# Covering a helix and its neighbor: a nanobody on a SiaC family protein

## The surface under the binder

The nanobody covers two neighboring parts of its target, a SiaC family regulatory phosphoprotein domain-containing protein from Salinivirgaceae. One is a helical stretch rich in acid: Asp103, Asp106, Glu109 and Glu110, with the greasy side chains of Val107, Leu111 and Leu114 among them. The other runs from the loop residues Tyr65, Phe66 and Asn67 into a helix at Ser68 and Thr71.

Target: MKPLTIKATRQSPEIYLDAEDGIMKFTGKSRPEDALLFYEPVITWIKQYANNPQPQTKVVFNLEYFNSSTTKVFKSFFECLCQIKEQAKALIIEWHYHEDDEDMQDVGEELASLYGLPFTFIAYNS

Starting nanobody: DVQLQASGGGSVQAGGSLRLSCVASQNISNVTLLGWYRQVPGSQRERVALILPFGTRYAGSVEGRFTISRDNAKNSIYLQMNNLKPEDSAVYYCRARFGTFYWGQGTQVTVSS

Predicted complex (target, then binder):
Amino acid sequence: MKPLTIKATRQSPEIYLDAEDGIMKFTGKSRPEDALLFYEPVITWIKQYANNPQPQTKVVFNLEYFNSSTTKVFKSFFECLCQIKEQAKALIIEWHYHEDDEDMQDVGEELASLYGLPFTFIAYNS
Amino acid sequence: DVQLQASGGGSVQAGGSLRLSCVASQNISNVTLLGWYRQVPGSQRERVALILPFGTRYAGSVEGRFTISRDNAKNSIYLQMNNLKPEDSAVYYCRARFGTFYWGQGTQVTVSS
């Protein structure tokens, strides 16, 4: 599979997906005008990767904010992560949040609980 | 700039009910983080009820008695408070995240025994 790289904008995150290294990274803010259109290639890529994942997959979320339309798209993404976990492959999920941002910490905790996924919570202060 | 106008507070006897309302000056349809907080003088504000992207969360002391909701068509957030107790007396503040946090001015709830 080809790597997928998307540059950040004011309204959309930087995204880096690499099947060979088993790496998925999301950084920034997610409030695209058309979330389905923006995330379509990302979800397609992740569904394909989840069919034959690497022995270890690392997913890094460093999101400052995301809107409700992004939330709907993320359902498909987290279902794919559950599929990887069910294949007995190693799955490392890092949830980064600013130490003063209790809301984003709560969001990460909600997602981990809802999908039964192992999150590592990483607070930062810059 | 976003303004939040909270209302619906008042005095009620223990066991009674109140419904708080909070109207936003901007559209809330795409806002995923909304909440009600309360504060007793001399204490920190505490989270009472939150709307999160995938559900709701309540303080243990109010779970089963309070219900948070939203009406996107009216740009409004509500807190239905049932079976009120004297310890629920506080100033209640709504909060919304439109990229950054915005607070309402607060509405007083007083519960007498």

At the start, CDR1 lies over Phe66 to Ser68, CDR2 sits against the acidic helix, and arginines in CDR3 pair with Asp101 and Asp103. Every structure and verdict here is a model's prediction, and no experiment has tested them. Each round edits the reference, meaning the best design so far.

## Where CDR1 and CDR2 meet Phe66 to Thr71

Problem: Position 53 is in the binder's CDR2. Is the Pro53→Leu variant predicted to be the better binder here?

Solution: No, it is predicted worse, and the reference stays as it was. Pro53 packs against the target's Phe66, Thr71 and Val107. With Leu53 the model settles on no reliable placement, so there are no new contacts to read, and the old ones don't explain the loss.

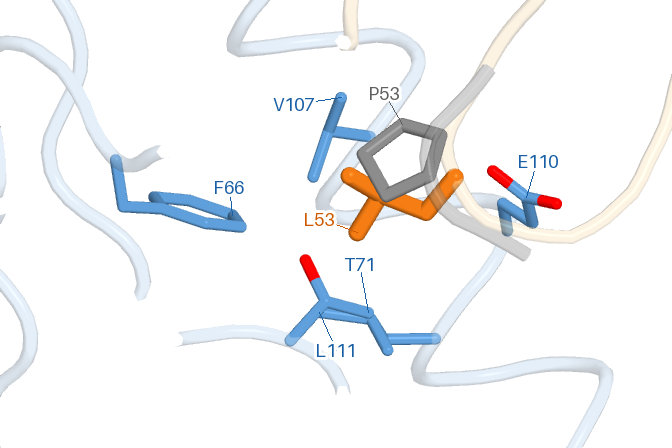
Close-up of Pro53→Leu, with the old side chain in gray, the new one in orange and the target's Phe66, Thr71, Val107, Glu110 and Leu111 in blue. Throughout, dashed lines are the polar contacts of just the one model drawn; some don't hold up in repeat predictions, and the text doesn't count them.

Problem: Three edits arrive together: Asn30→Tyr and Thr32→Ser in CDR1, and Pro53→His in CDR2. Give a verdict on the set.

Solution: Much looser, by prediction; the reference is kept. Asn30 hydrogen-bonds to Ser68, Thr32 bonds to the backbone of Phe66 and packs on Asn67 and Ser68, and Pro53 packs as before. The triple variant has no trustworthy pose. Polar His may suit the greasy part of this surface poorly, but the edits can't be told apart.

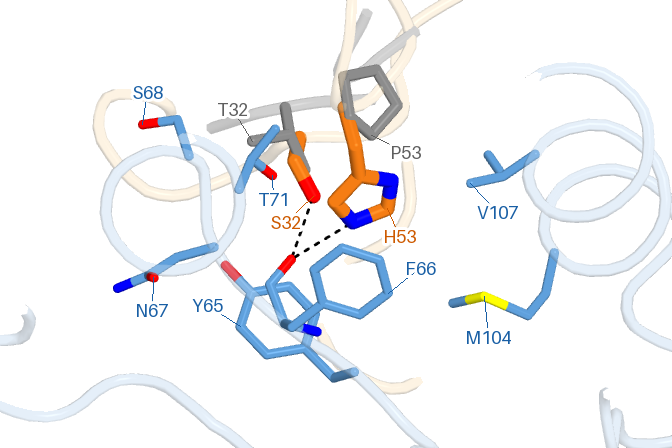
Close-up of Pro53→His and Thr32→Ser, with the target's Tyr65, Phe66, Asn67, Ser68, Thr71, Met104 and Val107.

Problem: Position 30 comes up by itself, as Asn30→Glu in CDR1. Does it weaken predicted binding?

Solution: No, it is predicted to strengthen it, and Glu30 joins the reference. Asn30 has one hydrogen bond, to Ser68. Glu30 bonds to the side chains of Asn67 and Ser69 and to the backbone of Ser68 and Ser69, while its own backbone also pairs with that of Ser68. The longer, charged side chain probably serves this polar patch better. Elsewhere, the binder's Arg47 now packs on Glu102.

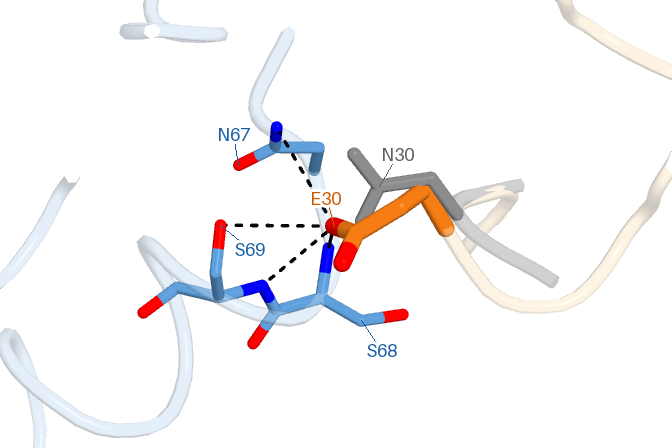
Close-up of Asn30→Glu, with the target's Asn67, Ser68 and Ser69.

## Against the acidic helix

Problem: Phe54→Tyr, in CDR2, is paired with Gly99→Asn, in CDR3. Is the double variant predicted to be the better binder here?

Solution: No, it is predicted far worse, and the reference doesn't change. Phe54 packs on Thr71, Glu110, Leu111 and Leu114, and its backbone bonds to Glu110. Gly99 has only a marginal contact with Tyr65. The variant yields no dependable pose, so the contacts neither explain the drop nor say which edit causes it.

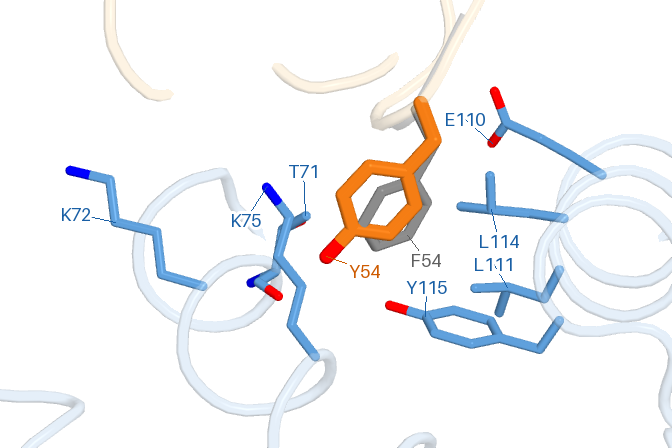
Close-up of Phe54→Tyr, the variant laid onto the earlier design's pose, with the target's Thr71, Lys72, Lys75, Glu110, Leu111, Leu114 and Tyr115.

Problem: Leu33, in CDR1, faces the acidic helix. Give a verdict on Leu33→Lys.

Solution: Much looser, by prediction, so Leu33 remains. Leu33 packs on Asp103. A positive charge beside an acid sounds attractive, yet the model finds no convincing placement for the Lys33 variant. The contacts don't show why. The round does warn that opposite charges alone don't guarantee a gain.

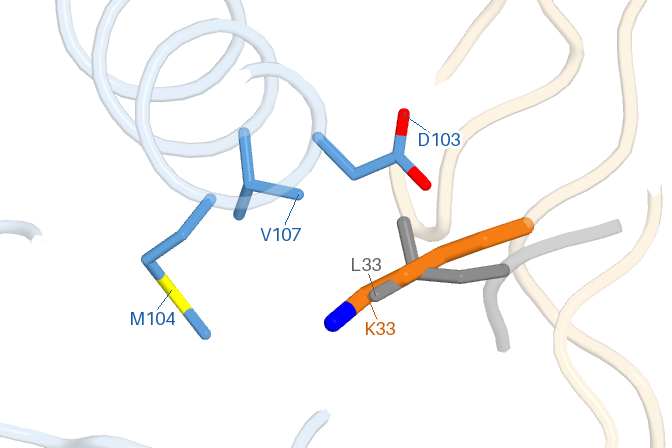
Close-up of Leu33→Lys, with the target's Asp103, Met104 and Val107.

## Across all three binding loops

Problem: One edit falls in each CDR: Thr32→Asn in CDR1, Arg57→Lys in CDR2 and Gly99→Asp in CDR3. Does this set weaken predicted binding?

Solution: No, it is predicted to strengthen it, and all three edits enter the reference. Asn32 keeps the bond to the backbone of Phe66 and adds bonds to the backbone of Asn67 and to Ser68 and Thr71. Lys57 keeps the salt bridge with Asp106 but gives up the one with Glu109. Asp99 forms salt bridges with Lys29 and Arg31, as opposite charges would suggest. Which edit matters most stays open.

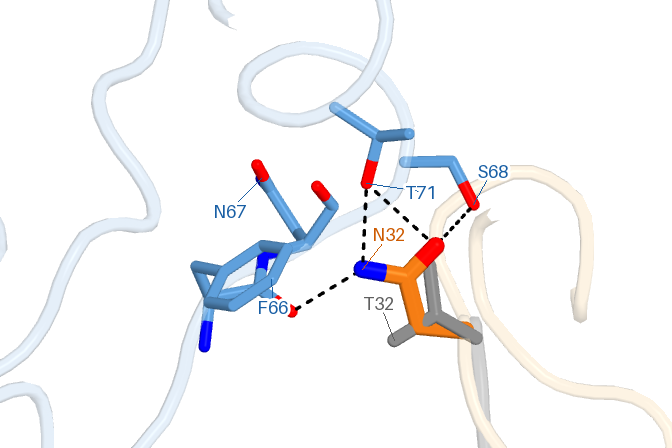
Close-up of Thr32→Asn, with the target's Phe66, Asn67, Ser68 and Thr71.

Problem: Ser29→Leu, in CDR1, comes with Phe54→Ser, in CDR2. Is this pair predicted to make the better binder here?

Solution: No, it is predicted worse, and neither edit is kept. The binder also sits differently on the target. Ser29's backbone bond to Ser68 disappears, and Leu29 finds no lasting contact. Phe54 packs on Thr71, Lys75, Glu110, Leu111 and Leu114; Ser54 just grazes Ser113. A small polar side chain probably can't replace that broad aromatic contact, though Leu29 may share the blame.

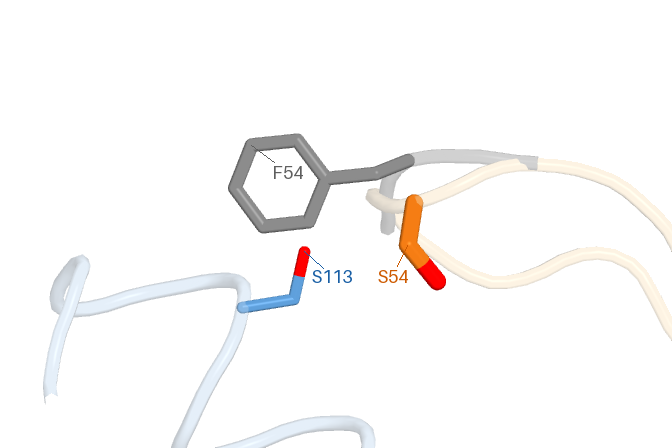
Close-up of Phe54→Ser, the old binder laid onto the new pose, with the target's Ser113.

Problem: Asn32→Asp, in CDR1, joins two CDR3 edits, Phe98→Val and Phe101→Tyr. Give a verdict on the three.

Solution: Looser, by prediction, and the reference holds. Asp32 still bonds to Ser68 and Thr71 but loses the backbone of Phe66 and Asn67. Ser29 and Glu30 each lose a backbone bond to Ser68. Val98 gains packing on Tyr65, while Tyr101 has only a faint contact with Asp101 and Asp103, where Phe101 packs on Asp103. The thinner hydrogen bonding around CDR1 may be the cost, but no single edit can be singled out.

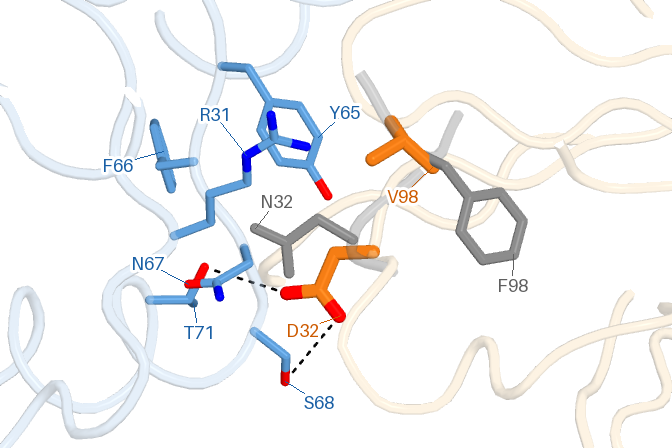
Close-up of Asn32→Asp and Phe98→Val, with the target's Arg31, Tyr65, Phe66, Asn67, Ser68 and Thr71.

## From Leu114 back to Ser68

Problem: Phe54→Tyr returns, this time alone. Does it weaken predicted binding?

Solution: Yes, it does, and by a wide margin; Phe54 stays. The binder shifts to a different pose, in which Tyr54 packs on Ser113 and Leu114 and its backbone bonds to Ser113 instead of Glu110. Contacts with Thr71, Lys75, Glu110 and Leu111 are gone. Tyr differs from Phe by one hydroxyl group, and the contacts don't reveal why that moves the binder.

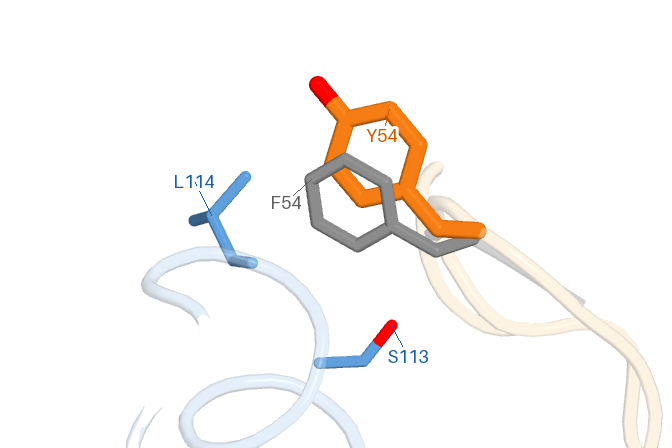
Close-up of Phe54→Tyr, the old binder laid onto the new pose, with the target's Ser113 and Leu114.

Problem: Position 30 gets a shorter side chain, Glu30→Thr. Is this variant predicted to be the better binder here?

Solution: No, it is predicted worse, so Glu30 stays. Thr30 retains only the backbone-to-backbone pairing with Ser68. All the side-chain hydrogen bonds to Asn67, Ser68 and Ser69 are lost, and neighboring Asn32 loses its bond to Ser68. Thr is polar, but it is probably too short, and it lacks the charge.

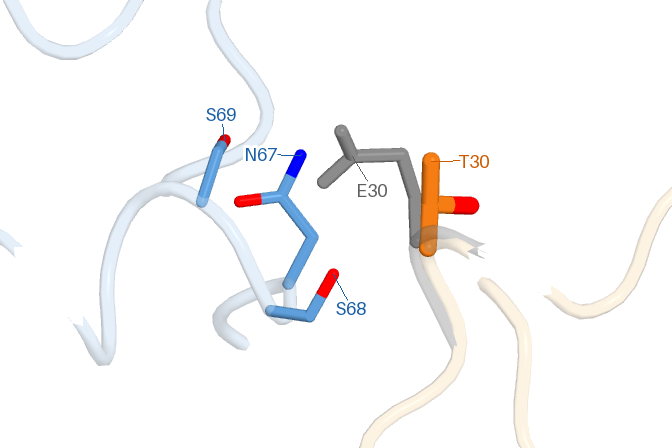
Close-up of Glu30→Thr, with the target's Asn67, Ser68 and Ser69.

## From Leu111 across to Tyr65

Problem: Pro53→Leu is tried again, now together with Arg97→Asn in CDR3. Give a verdict on the pair.

Solution: Tighter, by prediction, and both edits join the reference. Leu53 keeps Phe66, Thr71 and Val107, adds Leu111, and bonds through its backbone to Glu110. Asn97 keeps its packing on Tyr65 but gives up Arg97's salt bridges with Asp101 and Asp103 and its bond to the backbone of Glu64. Meanwhile Arg47 gains a salt bridge with Asp103, which may offset part of that loss. The pair shares the credit.

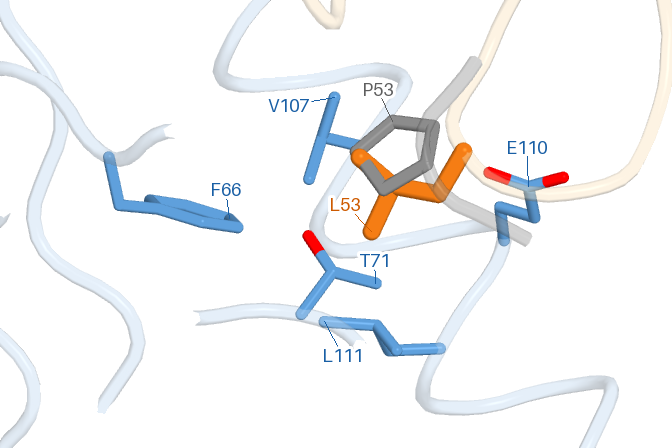
Close-up of Pro53→Leu, with the target's Phe66, Thr71, Val107, Glu110 and Leu111.

Problem: Asp99, in CDR3, loses its charge in Asp99→Gln. Does that weaken predicted binding?

Solution: No, predicted binding looks about the same, and the reference keeps Asp99. Asp99 has salt bridges with Lys29 and Arg31 and packs on both, as well as on Tyr65. Gln99 swaps these for a hydrogen bond to Arg31, with packing on Arg31 and Tyr65. Its polar side chain probably makes up for much of the missing charge.

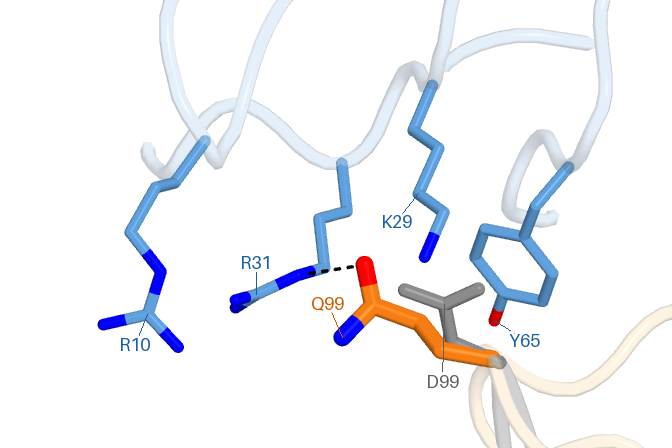
Close-up of Asp99→Gln, with the target's Arg10, Lys29, Arg31 and Tyr65.

Problem: Three positions go back to their starting residues: Glu30→Asn, Asn32→Thr and Asn97→Arg. Is this variant predicted to be the better binder here?

Solution: No, it is predicted far worse, and the reference stands. Asn30 loses the bonds to the side chains of Asn67 and Ser69. Thr32 loses those to Ser68, Thr71 and the backbone of Asn67. Arg97 regains its salt bridges with Asp101 and Asp103, which evidently don't compensate in the model. The lost CDR1 hydrogen bonds are a likely cause, though the three edits aren't separated.

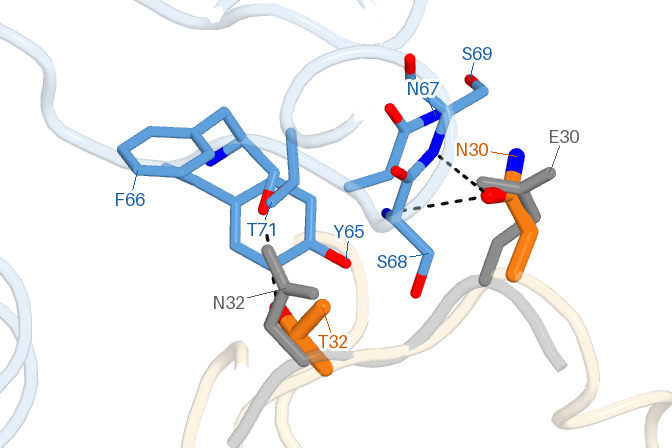
Close-up of Glu30→Asn and Asn32→Thr, with the target's Tyr65, Phe66, Asn67, Ser68, Ser69 and Thr71.

## The helix face and the basic loop

Problem: Phe54→Tyr is tested alone once more, on a reference that now carries Leu53 and Asn97. Give a verdict.

Solution: Tighter, by prediction, and Tyr54 enters the reference. This time the pose holds. Tyr54 packs on Thr71, Glu110 and Leu114 and keeps the backbone bond to Glu110, exactly as Phe54 does. The only listed gain is Leu52 packing on Val107, too little to explain the result. The edit's effect evidently depends on its surroundings.

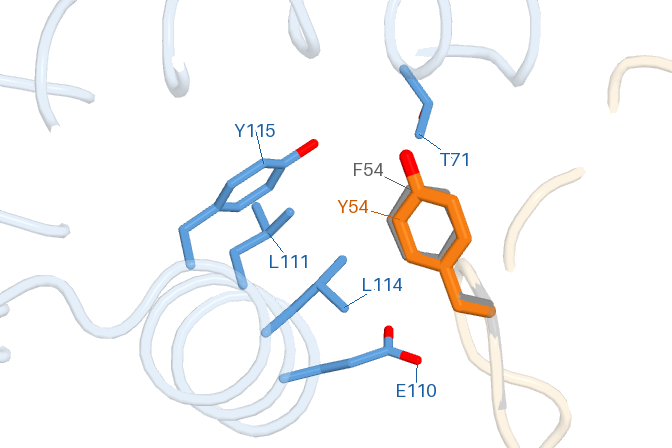
Close-up of Phe54→Tyr, with the target's Thr71, Glu110, Leu111, Leu114 and Tyr115.

Problem: CDR3 takes three edits: Arg95→Ser, Asn97→Asp and Asp99→Met. Do they weaken predicted binding?

Solution: Yes, they do, and the reference is unchanged. Arg95's salt bridge with Asp103 vanishes, and Ser95 has no stable contact in its place. Asp97 still packs on Tyr65. Met99 still packs on Lys29, Arg31 and Tyr65 but can't form salt bridges with the two basic residues. Lost charge pairing is a reasonable suspect, with the share of each edit unknown.

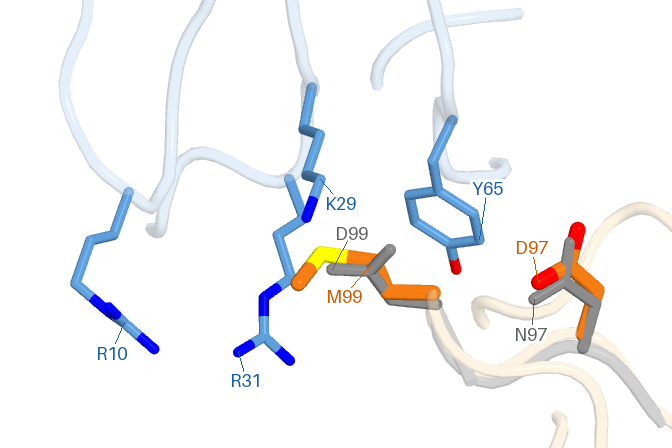
Close-up of Asp99→Met and Asn97→Asp, with the target's Arg10, Lys29, Arg31 and Tyr65.

Problem: Leu53, in CDR2, is replaced by a small polar residue, Leu53→Ser. Is this variant predicted to be the better binder here?

Solution: No, it is predicted far worse, and Leu53 stays. Leu53 packs on Phe66, Thr71, Val107 and Leu111, with a backbone bond to Glu110. The Ser53 variant has no pose the model trusts. Ser is probably too small and too polar to fill this largely greasy spot.

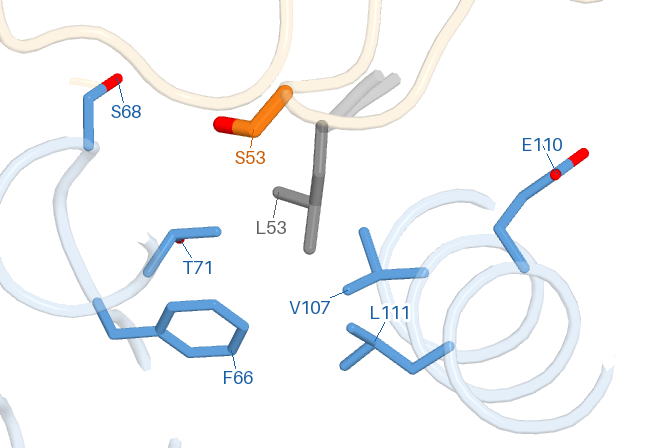
Close-up of Leu53→Ser, with the target's Phe66, Ser68, Thr71, Val107, Glu110 and Leu111.

## The whole interface

The best design overall is the reference that gained Tyr54. It differs from the start by Glu30, Asn32, Leu53, Tyr54, Lys57, Asn97 and Asp99, and it is predicted to bind far better than the starting nanobody, with a confident modelled interface.

Final nanobody: DVQLQASGGGSVQAGGSLRLSCVASQNISEVNLLGWYRQVPGSQRERVALILLYGTKYAGSVEGRFTISRDNAKNSIYLQMNNLKPEDSAVYYCRANFDTFYWGQGTQVTVSS

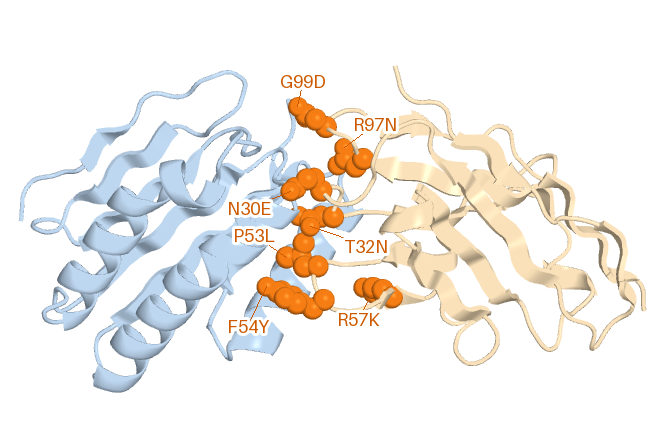
The whole final complex, with the target in pale blue, the binder in pale orange and the side chains that differ from the start as orange spheres.

## What this target wants from a binder

Over Asn67 to Ser69, the predictions favor a long, acidic, hydrogen-bonding side chain at position 30. Glu beats both Asn and Thr there when tested alone. Asn at 32 suits the neighboring polar groups, though it was only ever tested in company.

Against the helix, position 53 favors a greasy Leu that reaches Phe66, Val107 and Leu111, but only in the later background; avoid Ser. Position 54 favors an aromatic ring. Whether Tyr beats Phe depends on the rest of the design, so a failed edit can merit a second try. Keep Leu33, since Lys there is predicted to be very costly.

For the acids, Arg47, Lys57 and Arg95 supply positive charge in the final model, though none was tested alone. Facing Lys29 and Arg31, position 99 accepts Asp or Gln about equally. Asn97 works without Arg97's salt bridges, a reminder that more charge pairs need not mean better predicted binding.